# Reading a nanobody interface on a bacterial UPF0235 protein

The target is the bacterial UPF0235 protein GWN00_26700, or possibly one domain of it. The site is a patch of largely nonpolar strands with an adjoining loop, and the binder is a nanobody.

Target sequence: MQKFKITNAEGGAAFQVMVTPNANTNQLIGKENDVVQIDLKVVSNHAAIDRALVAFLAEKLGLSLEKIAITAGKSVEKRVVIVMGITPEEVEERLFR

Starting nanobody: DVQLVESGGGLVHPGGSLRLSCAASGRGVRNLIYGWFRQAPGKDREFVAAIIWIVGYTYYADSVQGRFTISRDNDKNSVYLQMNSLKPEDTAVYYCAAKGLWGPIDDLDDYDYWGRGTQVTVSS

In silico complex, binder last:
Amino acid sequence: MQKFKITNAEGGAAFQVMVTPNANTNQLIGKENDVVQIDLKVVSNHAAIDRALVAFLAEKLGLSLEKIAITAGKSVEKRVVIVMGITPEEVEERLFR
Amino acid sequence: DVQLVESGGGLVHPGGSLRLSCAASGRGVRNLIYGWFRQAPGKDREFVAAIIWIVGYTYYADSVQGRFTISRDNDKNSVYLQMNSLKPEDTAVYYCAAKGLWGPIDDLDDYDYWGRGTQVTVSS
Repeated sequence: MQKFKITNAEGGAAFQVMVTPNANTNQLIGKENDVVQIDLKVVSNHAAIDRALVAFLAEKLGLSLEKIAITAGKSVEKRVVIVMGITPEEVEERLFR
Repeated sequence: DVQLVESGGGLVHPGGSLRLSCAASGRGVRNLIYGWFRQAPGKDREFVAAIIWIVGYTYYADSVQGRFTISRDNDKNSVYLQMNSLKPEDTAVYYCAAKGLWGPIDDLDDYDYWGRGTQVTVSS
């Protein structure tokens, strides 16, 4: 996970996620080369994956949906997730502990 | 609305360095992703680098990885592109652009705000 300085009024984190769609369950698999691996029970459609990913992470991180944004490069293999209101350390703790 | 003004372009020899600046003004300038794009004569505009302002996360096109560095200055609401080890292939008009936090970071169609561009020429 890339570490960031916390801004004055708000903290945040950004991290990379690889989603495997069409999975049997929604589940956090682990982390490989600093990329969070997540299975989602969702069809392989870009918008559907993003909606399911936001919902999954909001629940895992204890954040409201508006605190999560997703950006990605033209490659659809990896996504960059931006979370507001928690630190990179808190993200690590809530996802992997 | 957001306004973007680039500066710092010029003529430089191969292997040289140049630093581009993009001054942002307007409402909400700190809640944006800022990108640099470039357009060589006769070619399509292409992605160079981007920075997510609030967290400082950076993303680079493969062709410039290791040679270019994108950064920001909170006090001046400015984004910079430090270009090192310049090649003739880097000759282009360089554009500063900005977008919201959602969507593809390297897709020019997703960027809502654009500067007028600054010319970079790498020539012997």

Residues are numbered sequentially along each chain, not by an antibody scheme. Every structure and binding outcome here is a computational prediction, and none comes from an assay.

At the start, the binder's CDR2 lies against target residues including F4, A14, V80, I82 and M84, while CDR1 touches T71. CDR3 follows the target from A69 into the loop at A72 to K74. Each trial modifies the working design, meaning the best so far, and is compared with it.

## CDR3 and CDR2 across the site

Trial 1. What do the CDR3 replacements K99G, I105V and D107E do to binding?

Result: They greatly weaken predicted binding. Beforehand, the binder's I105 hydrogen-bonds through its backbone to target T71 and A72, K99 grazes T71, and D107 has no lasting contact. The variant cannot be placed reliably, so contacts cannot identify the cause. The starting design stays.

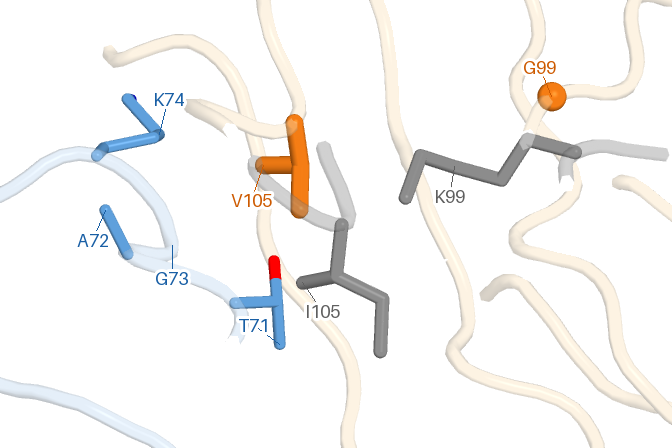
I105V and K99G near target T71 to K74, with old side chains gray, new ones orange and target residues blue. Each close-up shows one of several predicted models, with close polar atoms joined by dashes; a bond that most other predictions lack is treated as absent in the text.

Trial 2. Do Y57L in CDR2 and K99N and I105M in CDR3 hurt binding?

Result: Yes, predicted binding suffers badly. The binder's Y57 rests on target F4, A14 and V80 and hydrogen-bonds to Q16, a bond that leucine's side chain cannot make. With three replacements and no dependable pose, however, blame cannot be assigned.

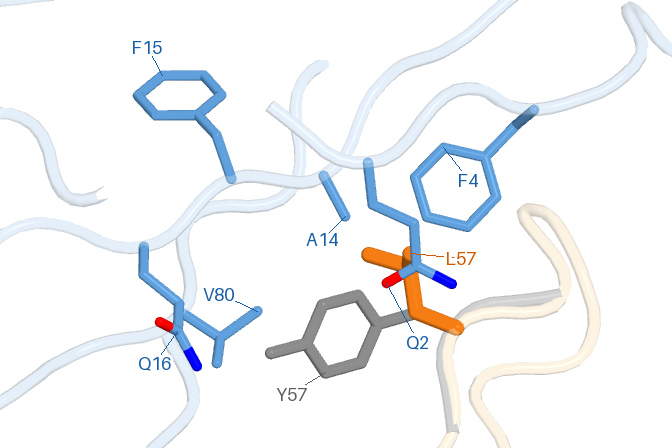
Y57L, laid onto the earlier pose, near target F4, A14, Q16 and V80.

Trial 3. Do V55I and Y57I in CDR2, with P104S in CDR3, bring about stronger binding?

Result: No, modelled binding weakens. Originally the binder's V55 sits against target G12 and A13, Y57 covers the strands, and P104 skims T71 and A72. The new contacts are uncertain, and the starting design again stands.

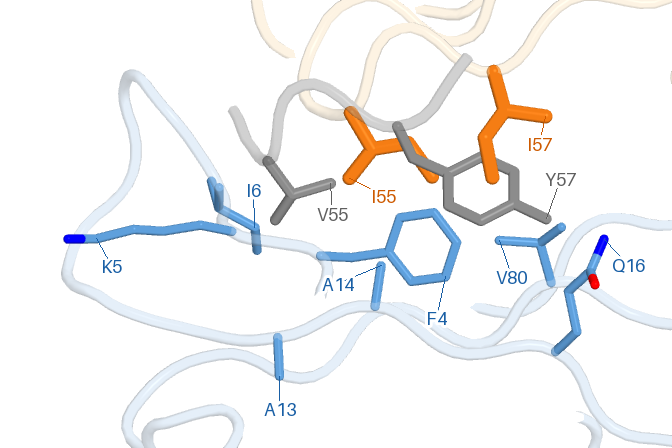
V55I and Y57I near target F4, A13, A14, Q16 and V80.

## Along the target's strand and loop

Trial 4. What does P104Y in CDR3 do to binding?

Result: It greatly strengthens predicted binding. Where proline hardly reaches target T71 and A72, tyrosine lies against H46 in a helix and G73 and K74 in the loop. The broad ring probably buries surface that proline leaves open, outweighing the loss of a backbone hydrogen bond between binder G103 and target I70. This becomes the working design.

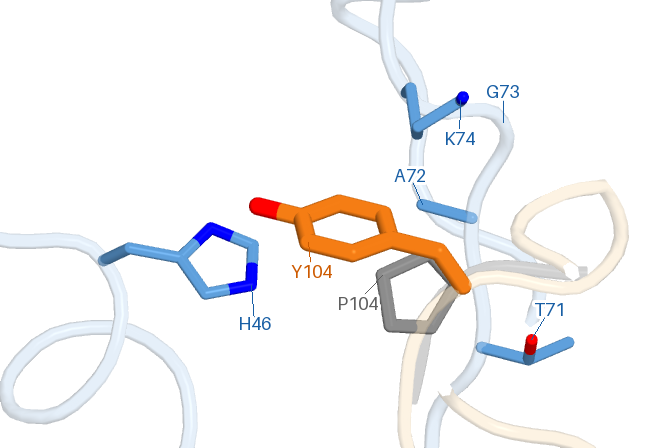
P104Y beside target H46, G73 and K74.

Trial 5. Does L101P in CDR3 hurt binding?

Result: Yes, the predicted loss is large. Leucine spans target A69, I82 and M84, whereas proline reaches only A69. A new hydrogen bond from binder Y104 to target H46 does not compensate. This nonpolar patch seems to need leucine's reach, though proline may also strain CDR3. L101 stays.

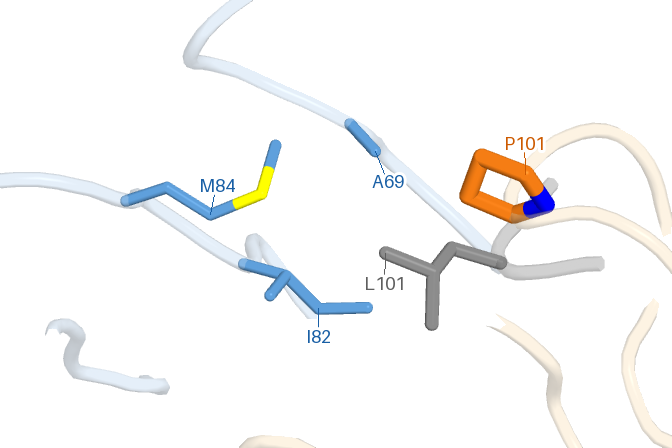
L101P beside target A69, I82 and M84.

Trial 6. Do Y57R in CDR2 and G103T in CDR3 bring about stronger binding?

Result: No, computed binding falls sharply. In the working design, Y57 touches target Q2, A14 and V80, and G103 bonds through its backbone to T71 and A72. A branched threonine could disturb that close approach, but the variant's placement is too uncertain to tell.

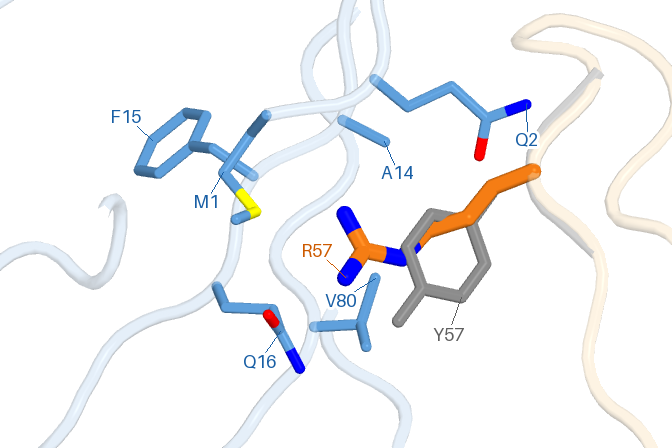
Y57R, laid onto the earlier pose, near target Q2, A14 and V80.

Trial 7. What do W102N and I105W in CDR3 do to binding?

Result: They strengthen predicted binding, and both are carried forward. At binder position 102, tryptophan's packing on target V54, A69 and I70 gives way to asparagine, which touches A69 and hydrogen-bonds to the I70 backbone. At 105, tryptophan trades a hydrogen bond to T71 for packing along T71, A72 and G73, keeping the backbone bond to A72.

The binder's G103 also regains its bond to target I70 and Y104 bonds to H46, while V55 and L101 shed some packing. A closer fit along the strand plausibly explains the gain, but neither replacement can take sole credit.

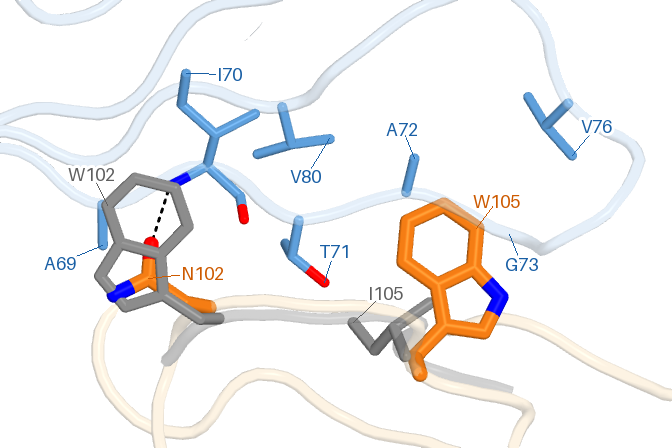
W102N and I105W along target A69 to G73.

Trial 8. Does D106F in CDR3 hurt binding?

Result: Yes, it is predicted to hurt severely. Both side chains touch target G73 and K74, but only aspartate hydrogen-bonds to the K74 backbone. Binder Y104 also slips off G73 and K74 toward A72, and D107 loses K74. A small, acidic hydrogen-bond acceptor apparently suits this lysine-bearing loop better than a ring does. D106 stays.

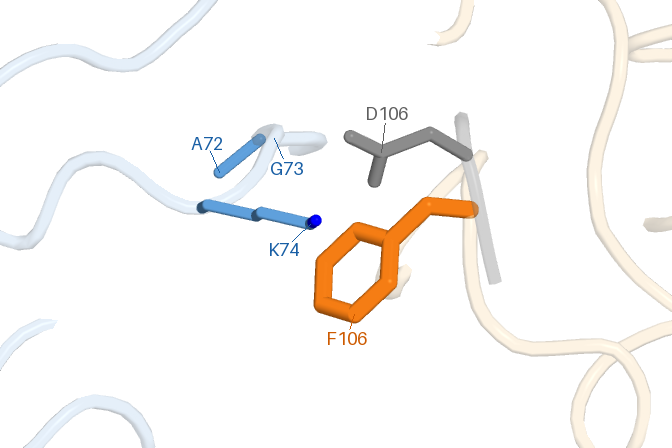
D106F beside target A72, G73 and K74.

## The outskirts of CDR3

Trial 9. Does D109S bring about stronger binding?

Result: No, predicted binding roughly matches the working design, which is retained. Neither side chain at this binder position stays in touch with the target, and an added contact between binder Y57 and target F4 makes no evident difference.

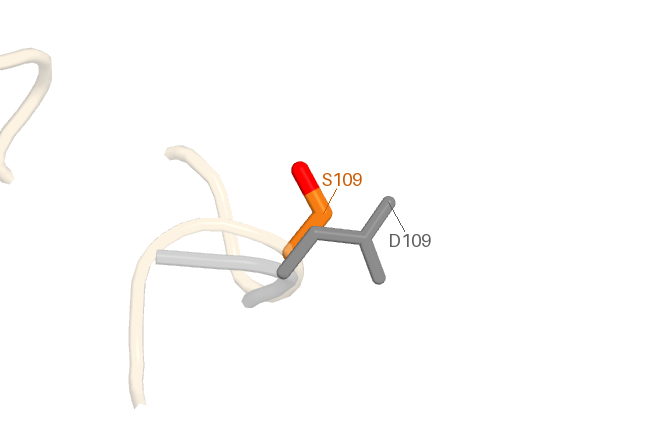
D109S, with no target residue close enough to draw.

Trial 10. What does L108P do to binding?

Result: Nothing notable; modelled binding holds steady, and the replacement is not kept. Binder I54 loses touch with target I82, but position 108 has no lasting contact either way. Unlike at 101, proline here removes no packing of its own, which may explain the tolerance.

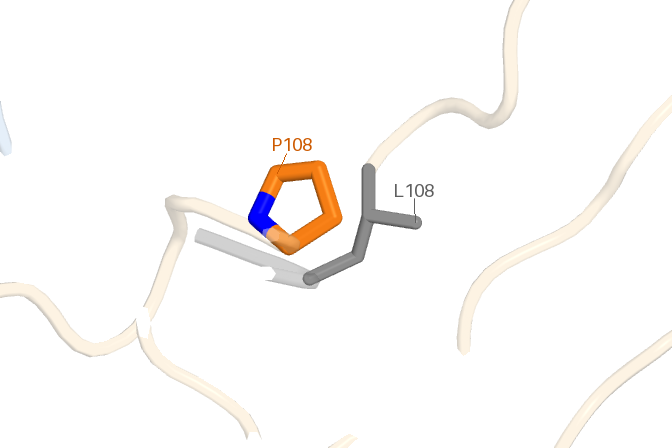
L108P, with no target residue close enough to draw.

## The three CDRs and the target's sheet and helix

Trial 11. Do L101E and Y104N in CDR3 hurt binding?

Result: Yes, predicted binding drops steeply, and no reliable pose emerges. The pair puts a charge where leucine meets target A69 and I82, and removes the ring that meets H46, G73 and K74. Either could be costly.

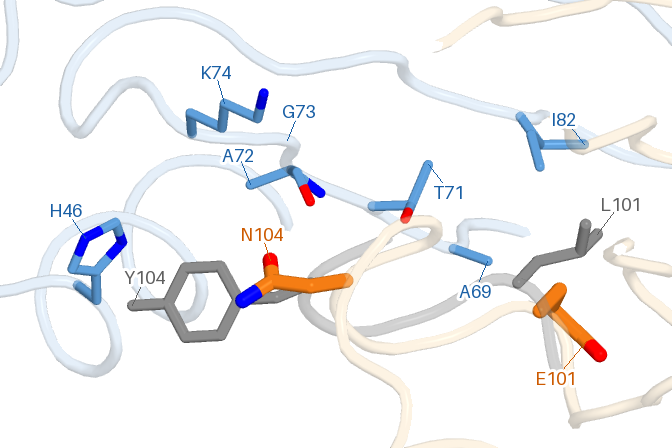
L101E and Y104N near target H46, A69, G73, K74 and I82.

Trial 12. Do N31D in CDR1 and N102Y and Y104F in CDR3 bring about stronger binding?

Result: No, binding is predicted to weaken. Binder position 31 remains out of steady contact. Y102 only brushes target I70 and T71, lacking asparagine's bond to I70, while F104 keeps ring packing but has no hydroxyl to bond to H46. Binder G103 loses its bond to I70 too, and I52 leaves target I82. The lost hydrogen bonds are a likely cause, and the working design stands.

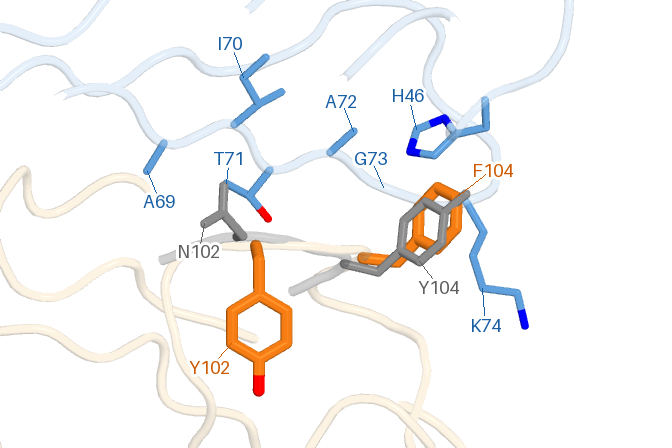
N102Y and Y104F near target H46 and A69 to K74.

Trial 13. What does N31K in CDR1 do to binding?

Result: Predicted binding is essentially unchanged. Neither asparagine nor lysine settles against the target, so the added charge presumably finds no partner. The replacement is set aside.

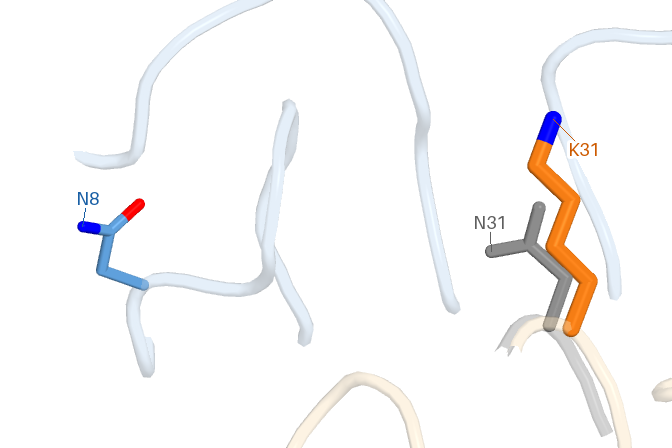
N31K near target N8.

Trial 14. Do Y57I in CDR2 and Y104N and W105L in CDR3 hurt binding?

Result: Yes, the computed loss is large. Binder position 57 trades target A14 and V80 for F4. N104 loses H46 and K74 and merely grazes the loop. L105 keeps the backbone bond to A72 but no longer covers T71, and binder D107 lets go of K74. Shrinking both CDR3 rings probably leaves too little surface covered, though the effects cannot be separated.

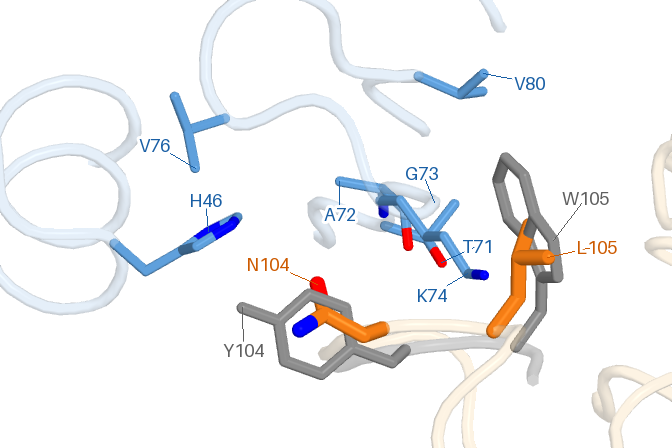
Y104N and W105L near target H46 and T71 to K74.

Trial 15. Do N31Q in CDR1 and V55I and Y57K in CDR2 bring about stronger binding?

Result: Yes, stronger binding is predicted, and all three enter the working design. Binder position 55, previously touching only target A14, now also lies against Q2 and F4 and hydrogen-bonds to Q2 through its backbone. Q31 newly brushes target I6 and M84. K57 gives up tyrosine's contacts with A14 and V80, and binder I52 leaves I82. Isoleucine's wider coverage may drive the gain, but V55I also appears in the weaker trial 3, so context matters.

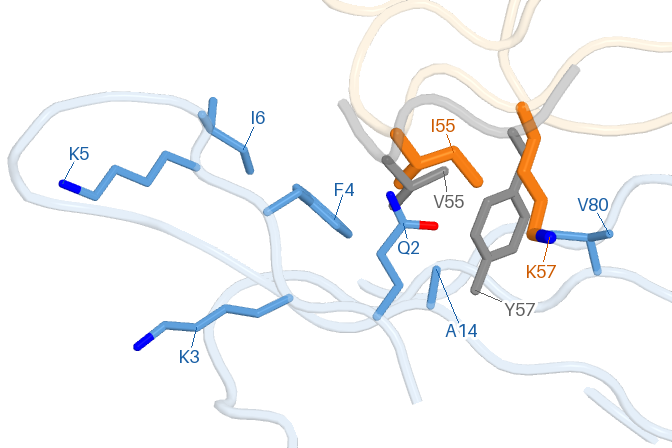
V55I and Y57K near target Q2, F4, A14 and V80.

Trial 16. What do N102E, G103R and D106K in CDR3 do to binding?

Result: They greatly weaken predicted binding. The original residues supply hydrogen bonds to target I70, T71, A72 and K74. Long charged side chains may crowd this stretch, and K106 could repel target K74, but without a trustworthy pose these remain guesses.

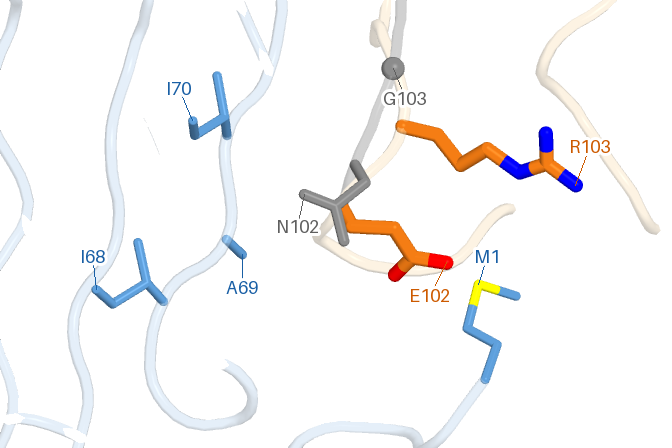
N102E and G103R near target I68, A69 and I70.

Trial 17. Do I54T in CDR2 and G103Y in CDR3 hurt binding?

Result: Yes, predicted binding is much weaker. Y103 preserves glycine's backbone bonds to target I70, T71 and A72, so the visible damage lies in CDR2. T54 leaves target F4 and only skims N8, A9, E10 and I82, while binder I55 loses Q2 and F4. The smaller, polar threonine may loosen this contact, or tyrosine may shift the binder from afar.

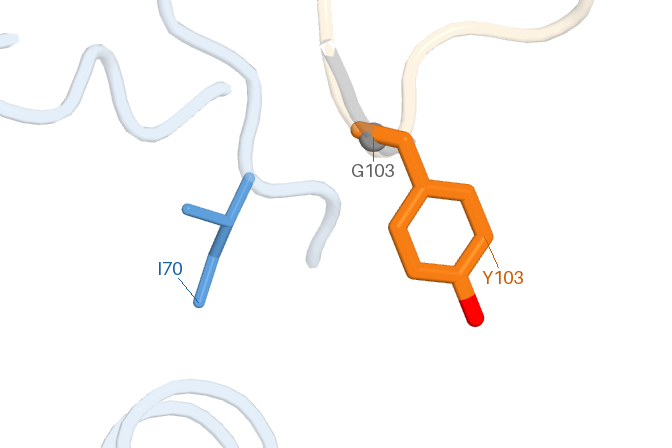
G103Y beside target I70.

## The interface as a whole

The overall best is the design from trial 15, carrying N31Q, V55I, Y57K, W102N, P104Y and I105W. It is predicted to bind far more strongly than the start, with a confidently modelled interface.

Final nanobody: DVQLVESGGGLVHPGGSLRLSCAASGRGVRQLIYGWFRQAPGKDREFVAAIIWIIGKTYYADSVQGRFTISRDNDKNSVYLQMNSLKPEDTAVYYCAAKGLNGYWDDLDDYDYWGRGTQVTVSS

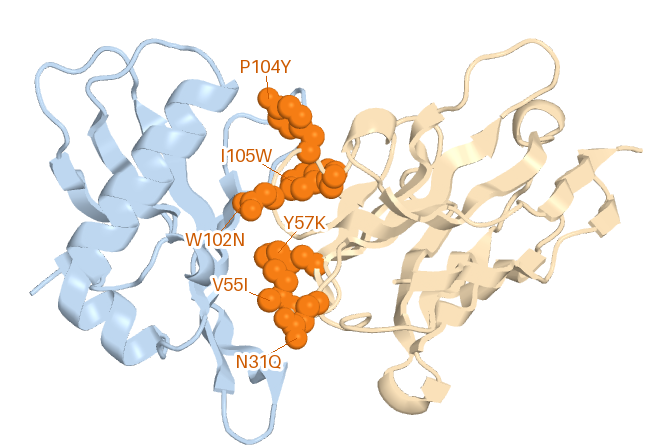
The final complex, with the target pale blue, the binder pale orange and side chains that differ from the start as orange spheres.

What does this target want from a binder? The predictions favor a CDR3 that hydrogen-bonds along the target's I70 to A72 through N102 and the backbones of G103 and W105. Around those bonds, they favor leucine at binder position 101 for target A69 and I82, tyrosine at 104 for H46 and the loop, and aspartate at 106 for K74, each supported by a single replacement. Asparagine at 102, tryptophan at 105 and nonpolar isoleucines at 54 and 55, facing target F4, are supported only in combinations.

Binder positions 31, 108 and 109 tolerate the single replacements tried, and 57 need not be aromatic. The predictions argue against proline at 101 and phenylalanine at 106 and, less directly, against a small side chain at 104 or any side chain in place of glycine at 103.